The target is a tetratricopeptide repeat protein from an unclassified Streptomyces, possibly a single domain of it.

Target sequence: TARNSLASSYRQAGRTREAITIEERVVADRERLLGGEHPHTLTARANLATSYWQAGRTEESIDLLEQVAADTERLLGGDHPSTLTARHNLATSYQQAGRTEESIDL

Starting nanobody, numbered sequentially rather than by an antibody scheme: QVQLVESGGGLVQAGGSLRLSCAASRSIDNIDFMGWYRQAPGKQRELVADISDVGSTFYADSVKGRFTIARDNAKNTAYLQMNSLKPEDTAVYYCNALLFAEGFRELWGQGTQVTVSS

In silico complex, binder last:
């Protein structure tokens, strides 16, 4: 919606704190209105994870990406291209954070 | 640039039917979910129905058994068949698409008015 577009614009402008504030509200609202397992809640978590990563909040980002990968598999199946992409993104994040053992398991 | 183009809204009597369509303006790979939300005046936008590219569906409780969502993946088009319409279904209906492989991007249509008179 408009809030999600505004957060993306803040992120691209380097205003990561403002993006996070909006994105945390979007996640909370979608969890309440749609449930934690809904695809739109998943999308909100992925966007927040990107902002956490850009802000240097690496462990918070990875925690969300783990949820995103698990939920994408549940929603679309283990062989779905989007599931493979989500796993690849998570593995890359583990590697960049120095968590190579977890990267290998993916 | 990709846009979602909606059609099929209008005025109907209670108990009637409408069919909404939503098409992407050009071919896009990997639209993971297509669906509809609706917003009545003074209320928050709410989910109506979603369908994945593998055929999984989500419906709001308020429309289960009355509305059916379907999609044609080759045309990147979704259809919402709305039967047994009630005045409470009156709202602007917004088409939505989710593209997980493109940074979890969300696309929204401009909305189409559905009005159900008693």
């Amino acid at each position: 919606t408009a809030r999600n577009s505004l957060a993306s614009s803040y992120r691209q402008a380097g205003r990561t704190r403002e993006a996070i504030t909006i994105e945390e509200r979007v996640v909370a609202d979608r969890e309440r209105l749609l449930g934690g397992e809904h695809p739109h809640t998943l999308t909100a978590r992925a966007n927040l994870a990107t902002s956490y990563w850009q802000a240097g909040r690496t462990e918070e980002s990875i925690d969300l990406l783990e949820q995103v990968a698990a939920d994408t598999e549940r929603l679309l199946g283990g062989d779905h291209p989007s599931t493979l992409t989500a796993r690849h993104n998570l593995a890359t994040s583990y590697q960049q954070a120095g968590r190579t053992e977890e990267s290998i398991d993916l | 640039q990709v846009q979602l183009v909606e059609s099929g809204g209008g005025l109907v009597q209670a108990g009637g039917s409408l069919r909404l369509s939503c098409a992407a303006s050009r071919s896009i790979d990997n639209i993971d979910f297509m669906g509809w939300y609706r917003q009545a005046p003074g209320k928050q936008r709410e989910l109506v129905a979603d369908i994945s590219d593998v055929g999984s569906t989500f419906y709001a409780d308020s429309v289960k058994g009355r509305f059916t969502i379907a999609r044609d993946n080759a045309k990147n088009t979704a259809y919402l068949q709305m039967n047994s319409l009630k005045p409470e279904d009156t709202a602007v209906y917004y088409c939505n698409a989710l593209l997980f492989a493109e940074g979890f991007r969300e696309l929204w249509g401009q909305g189409t008015q559905v009005t159900v008179s008693s």

All structures and binding changes described here were predicted by computer, and none was measured in the lab.

The first step made the substitution F104L in the nanobody's CDR3, where the phenylalanine lay against the target's T43, A46 and V68. The result was a large predicted loss. The variant could not be placed on the target with confidence. Leucine is also hydrophobic, so this helical surface probably needs the reach or flat face of a ring.

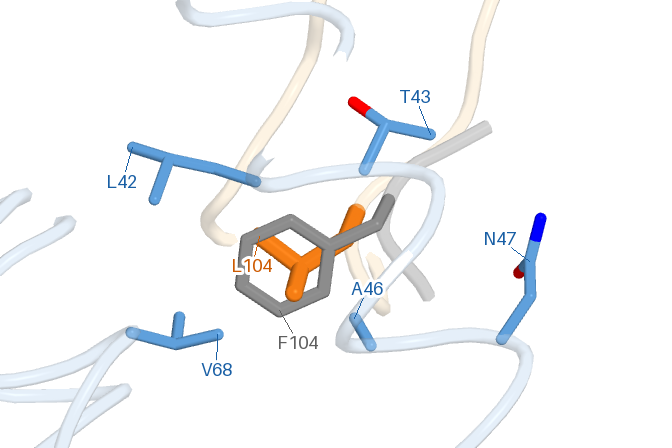
F104L near target L42, T43, A46, N47 and V68, with the old side chain gray, the new one orange and target residues blue. In every panel, a dashed line is a polar contact in that particular model; a bond that most other predictions lack is treated as absent in the text.

The next step paired D32E in CDR1 with F100K in CDR3. D32 had touched target L76 and hydrogen-bonded to S82, while F100 sat among target L42, T72, L76 and S82. The calculation strongly disfavored the pair and gave no reliable complex. Lysine may have brought a charge into a largely nonpolar site, or the longer glutamate may have overshot the serine.

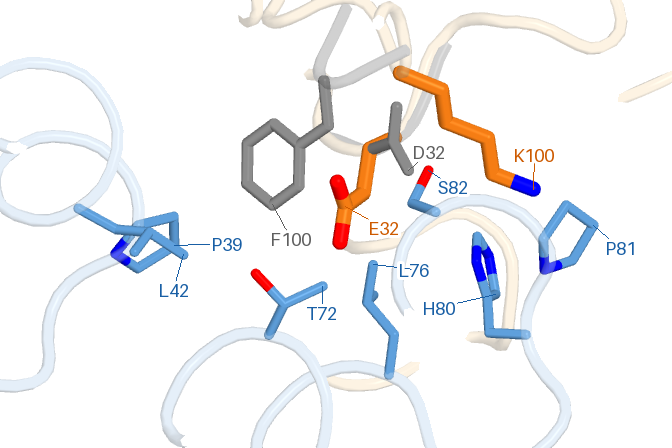
F100K and D32E, laid onto the earlier design's pose, near target L42, T72, L76 and S82.

D32T was then tried with S52I in CDR2. The aspartate had supplied the hydrogen bond to target S82, and the serine only grazed target L76. Together they were predicted to diminish binding sharply. No dependable pose emerged, leaving open whether the missing carboxylate or the added bulk of isoleucine mattered more.

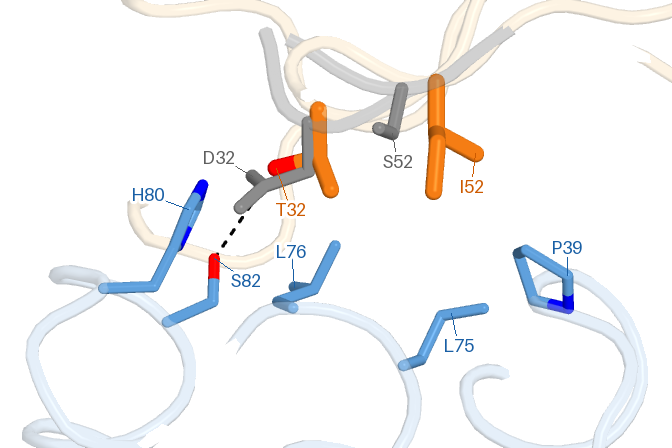
D32T and S52I near target P39, L75, L76, H80 and S82.

Two CDR3 substitutions followed, N96L and F104Y. N96 had hydrogen-bonded to target H40, and F104 covered target T43, A46 and V68. This step brought a predicted gain and became the best design so far. L96 rested against H40, Y104 kept the contacts of phenylalanine, and the nanobody's E106 now touched H40 and hydrogen-bonded to it. Leucine may have freed the histidine for a better polar partner, although the tyrosine could equally account for the gain.

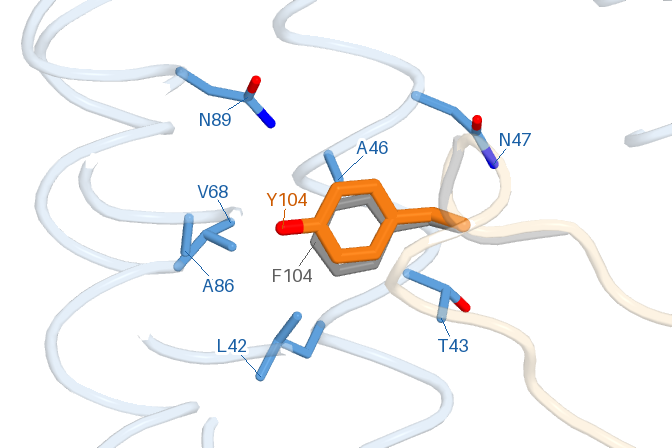
F104Y near target L42, T43, A46, V68, A86 and N89.

On that new background, Y104A was combined with E106D. The tyrosine lay on target T43, A46 and V68, while the glutamate formed a salt bridge with target R30 and hydrogen bonds with N4, H40 and T43. The pair was expected to hurt badly. With no trustworthy complex to inspect, either of two explanations is plausible: alanine removed the ring, and aspartate kept the charge but may have been too short to reach its partners.

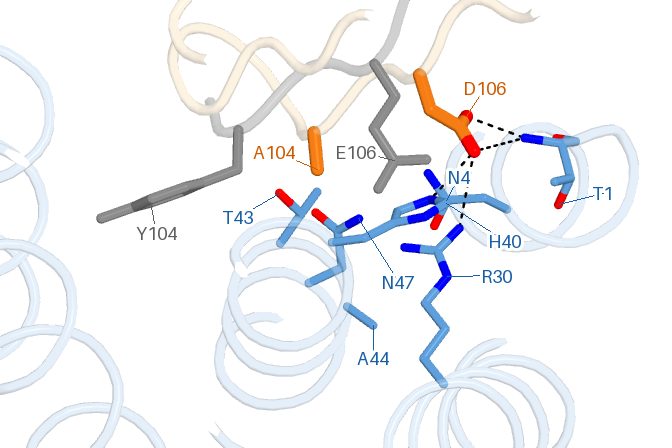
E106D and Y104A near target N4, R30, H40, T43 and N47.

N30P changed a CDR1 residue that had no consistent contact with the target. It was predicted to be harmless but no better, and was not kept. Proline made no lasting contact either. Elsewhere, the nanobody's S56 gained a hydrogen bond to the backbone of target L75, and F58 settled against that leucine, without apparent benefit.

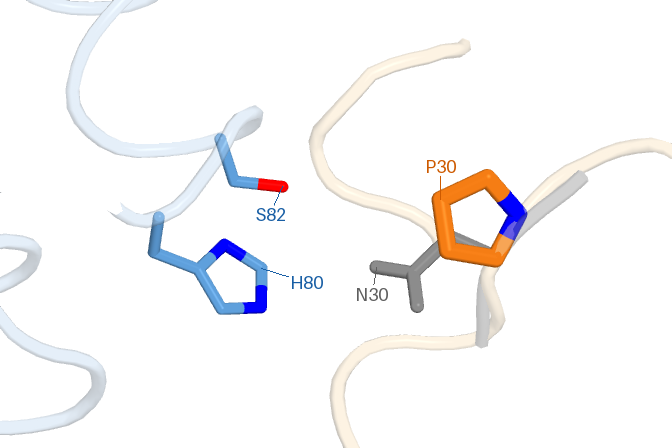
N30P near target H80 and S82.

In CDR2, S56K replaced a serine that only brushed target L75 in the best design so far. The calculation favored this substitution, and it was carried forward. Lysine lay against L75, and the nanobody's F58 also gained contact there. The hydrocarbon stem of a lysine can cover a nonpolar neighbor while its charged tip stays in water, which may explain the gain.

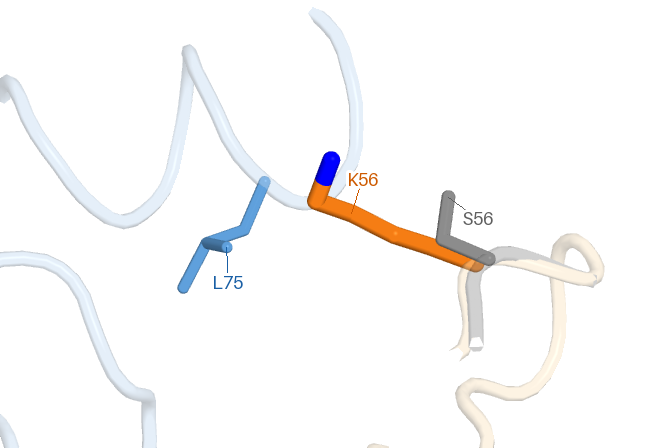
S56K beside target L75.

R105A shortened a CDR3 arginine that did not steadily touch the target. Predicted binding was essentially unchanged, so the arginine stayed. Alanine was just as uninvolved, suggesting that this side chain contributes little even though both of its sequence neighbors are in the interface.

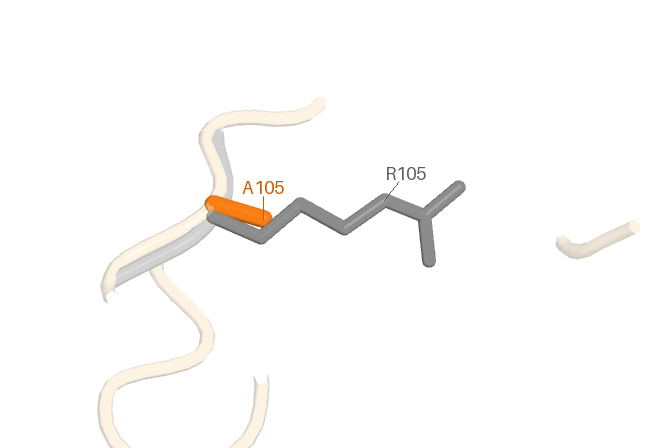
R105A, with no target residue close enough to be drawn.

The next step joined K56Y to F100I. K56 had rested on target L75, and F100 in this design spanned target P39, T43, T72 and L76. A large loss was predicted. Y56 still reached L75, but I100 touched only S82, and the nanobody's F58 came away from target P39 and L75. Isoleucine seems too compact to bridge the helices as the ring did, though the tyrosine may share responsibility.

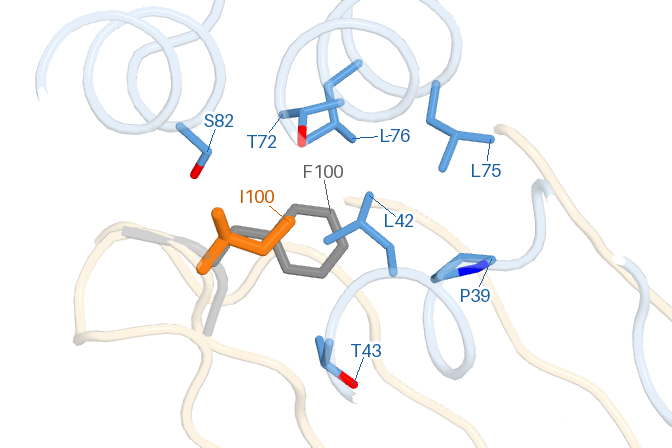
F100I near target P39, L42, T43, T72, L76 and S82.

F33L in CDR1 came with D50V in CDR2. F33 had covered target P39, L75 and L76, and D50 had hydrogen-bonded to target H38. This combination was predicted to be very harmful, and its position on the target was uncertain. Valine cannot make that side-chain hydrogen bond and leucine offers less surface than phenylalanine, so either could have weakened the fit.

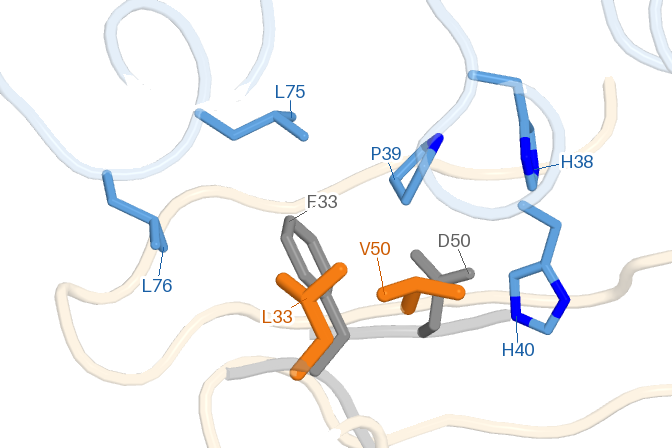
F33L and D50V near target H38, P39, H40, L75 and L76.

S52R and D53E altered adjacent CDR2 residues. S52 had scarcely reached target L76, whereas D53 both hydrogen-bonded to target H80 and lay against it. The step was predicted to diminish binding. R52 reached target P39 and the nanobody's A101 met S82, but E53 kept only the hydrogen bond to H80. The nanobody's V54, K56 and F58 lost their contacts with target L76, L75 and H38, respectively, suggesting that the longer side chains nudged the loop out of place.

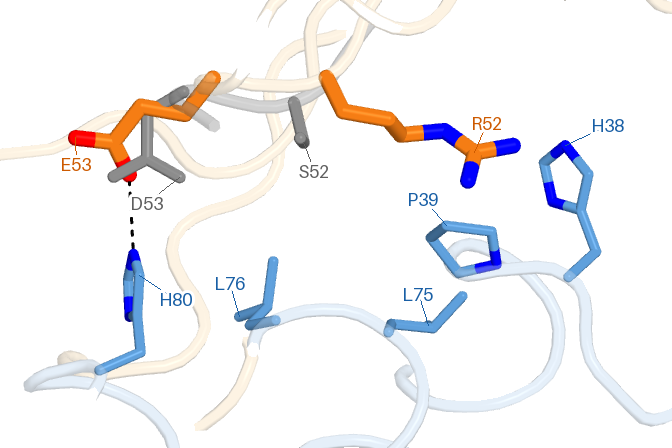
D53E and S52R near target H38, P39, L75, L76 and H80.

F33Y added a hydroxyl to the ring lying on target P39, L75 and L76. The calculation was indifferent to it, and phenylalanine was retained. Y33 touched only P39, and the nanobody's F58 lost contact with target H38, P39 and L75. These thinner contacts do not explain why the predicted binding held up.

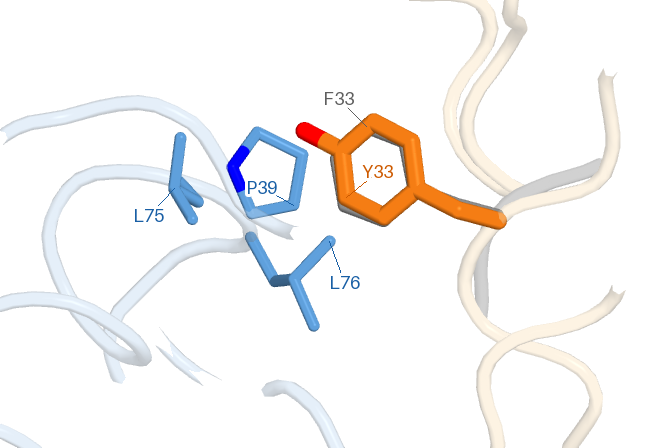
F33Y near target P39, L75 and L76.

S52W was tested alone, at the serine just within reach of target L76. It was expected to hurt considerably. Tryptophan did make contacts, with target P39, L75 and L76, but the nanobody's D32 lost L76, and F33 lost both leucines while picking up H38. The large ring apparently displaced residues that were already serving this patch, so filling space here came at the neighbors' expense.

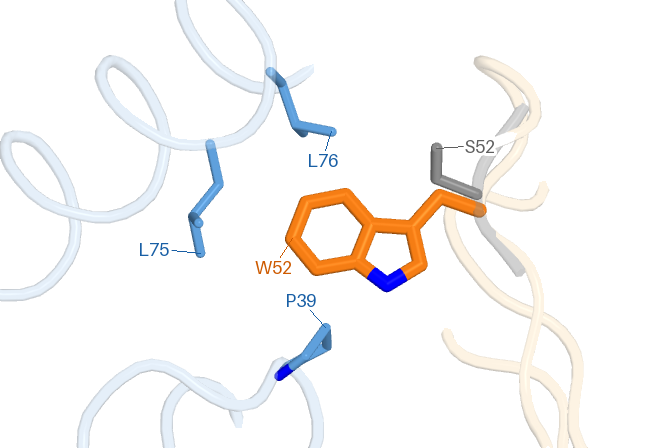
S52W near target P39, L75 and L76.

Y104R replaced the tyrosine that lay on target T43, A46 and V68 and, in this design, hydrogen-bonded to T72. The substitution was heavily disfavored by the calculation. No convincing complex was found. Arginine has ample length, but its flexible, charged side chain probably suits this weakly polar surface poorly. Taken with F104L, this points to a preference for an aromatic ring.

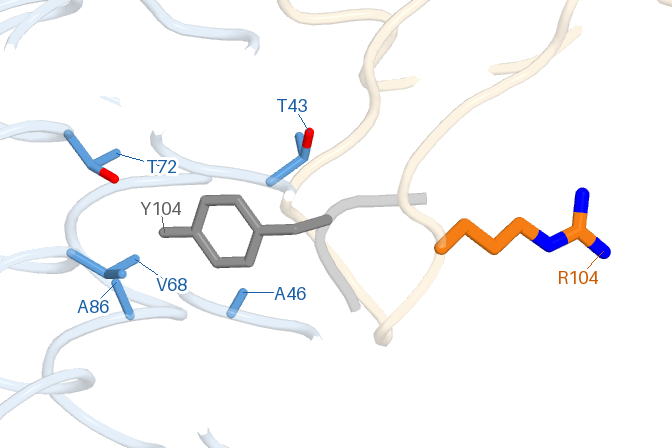
Y104R, laid onto the earlier design's pose, near target T43, A46, V68, T72 and A86.

N30L in CDR1 was paired with E102S in CDR3. The asparagine had only skimmed target H80 and S82, and the glutamate had no regular partner. The pair was predicted to boost binding and became the best design so far. L30 lay against target H80 and P81, while S102 remained uninvolved. Nonpolar contact with those two rings is an appealing explanation, but removing the glutamate's charge may also have helped.

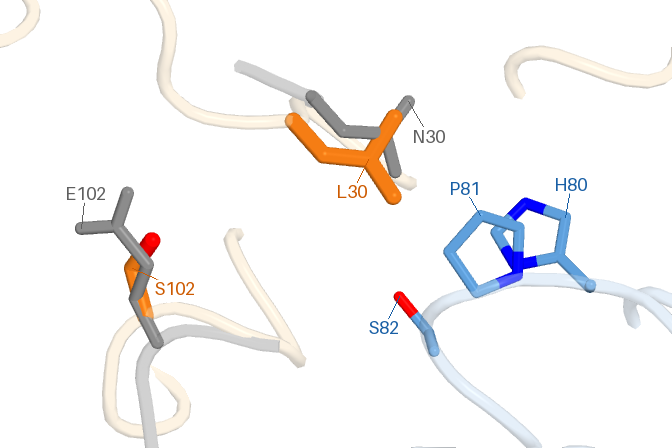
N30L and E102S near target H80, P81 and S82.

G103N gave a side chain to a CDR3 glycine that lay at the margin of target N47. It was expected neither to help nor to hurt, and was not adopted. Asparagine came no closer to a real contact with N47, so the loop appears to tolerate this side chain without gaining from it.

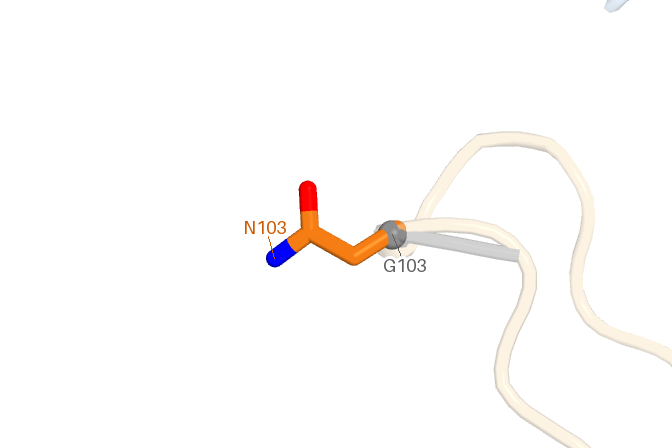
G103N, with no target residue close enough to be drawn.

S52E and K56V were made together in CDR2. In the best design so far, S52 made only glancing contact with target L76, as did K56 with L75. The outcome was a steep predicted loss, without a credible bound pose. Glutamate may have crowded position 52 and put a charge beside the target's leucines, but the effect of valine cannot be separated from it.

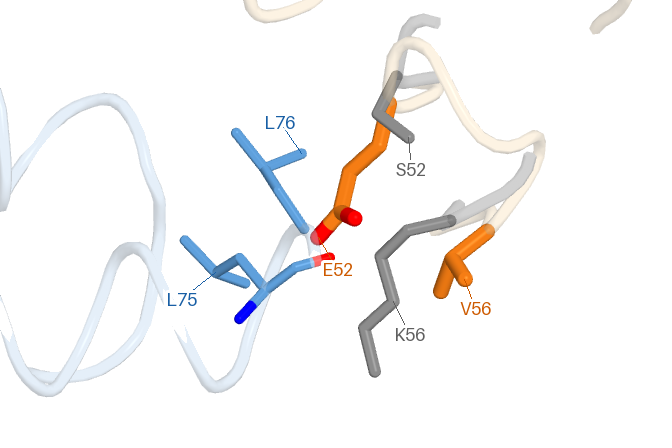
S52E and K56V, laid onto the earlier design's pose, near target L75 and L76.

F58Y in CDR2 was combined with the reversion L96N. F58 had rested on target H38, P39 and L75, and L96 on target H40. The step was predicted to be harmful. Y58 held no stable contact, and the nanobody's L30 lost target P81. N96 recovered its hydrogen bond to H40 while E106 lost its hold on that residue. This fits the idea that asparagine and glutamate compete for the histidine, although the disengaged tyrosine could also explain the loss.

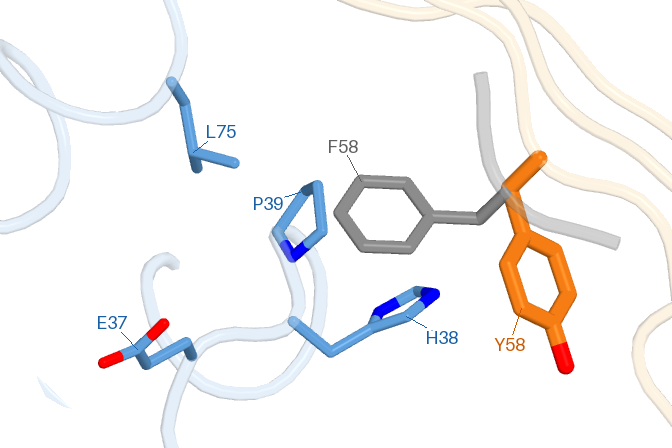
F58Y near target E37, H38, P39 and L75.

The reversion L30N was tried with K56R. L30 had lain against target H80 and P81, and K56 just reached target L75. The calculation disfavored this pair. N30 barely met H80, while R56 touched L75 and hydrogen-bonded to the backbone of target R74. The nanobody's F100 traded target L76 and S82 for T72, and Y104 lost L42. The result is consistent with leucine being useful at position 30, but arginine may also have shifted the pose.

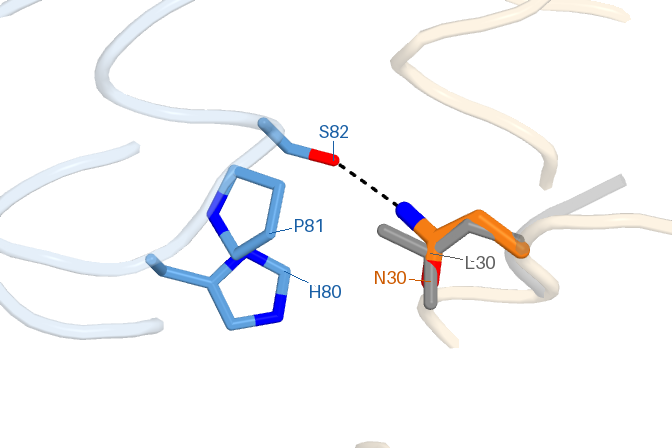
L30N near target H80, P81 and S82.

The best design overall carried N30L, S56K, N96L, E102S and F104Y. It had a confidently modelled interface and a large predicted gain over the starting nanobody.

Final sequence: QVQLVESGGGLVQAGGSLRLSCAASRSIDLIDFMGWYRQAPGKQRELVADISDVGKTFYADSVKGRFTIARDNAKNTAYLQMNSLKPEDTAVYYCLALLFASGYRELWGQGTQVTVSS

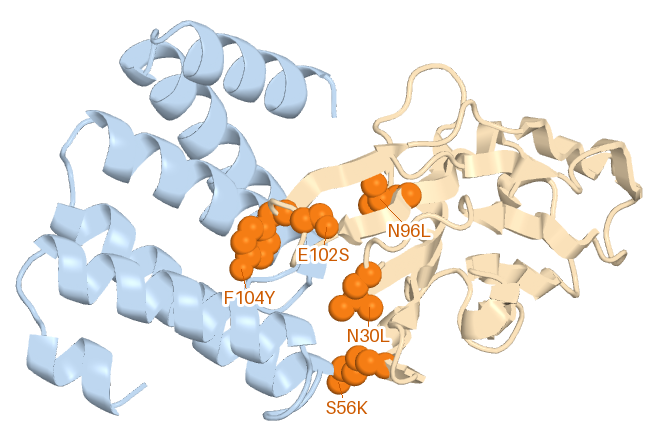
The whole final complex, with the target pale blue, the nanobody pale orange and the side chains that differ from the start as orange spheres.

For this target, the predictions favor aromatic rings over its nonpolar patches. Nanobody position 104 needs phenylalanine or tyrosine against target T43, A46 and V68. Phenylalanine at 100 bridges target P39, L42 and L76, while F33 and F58 cover the area around P39, L75 and L76. Tyrosine was tolerated at 33, but the evidence for 58 and 100 comes only from paired substitutions.

The favored designs also kept acidic side chains at their original lengths: D32 for target S82, D50 for H38, D53 for H80, and E106 for R30, N4, H40 and T43. None was changed alone. Target H40 was further enclosed by the nanobody's L96, L98 and framework residues Y37 and W108. At the edges, the calculation favored lysine at 56 near target L75 and, less certainly, leucine at 30 against target H80 and P81.

The predictions argue against replacing the interface rings with aliphatic or charged side chains, and against enlarging S52, since every variant that did so fared worse. The substitutions tried at 103 and 105 made little difference. Added contacts appear worthwhile only when they leave the existing ones in place.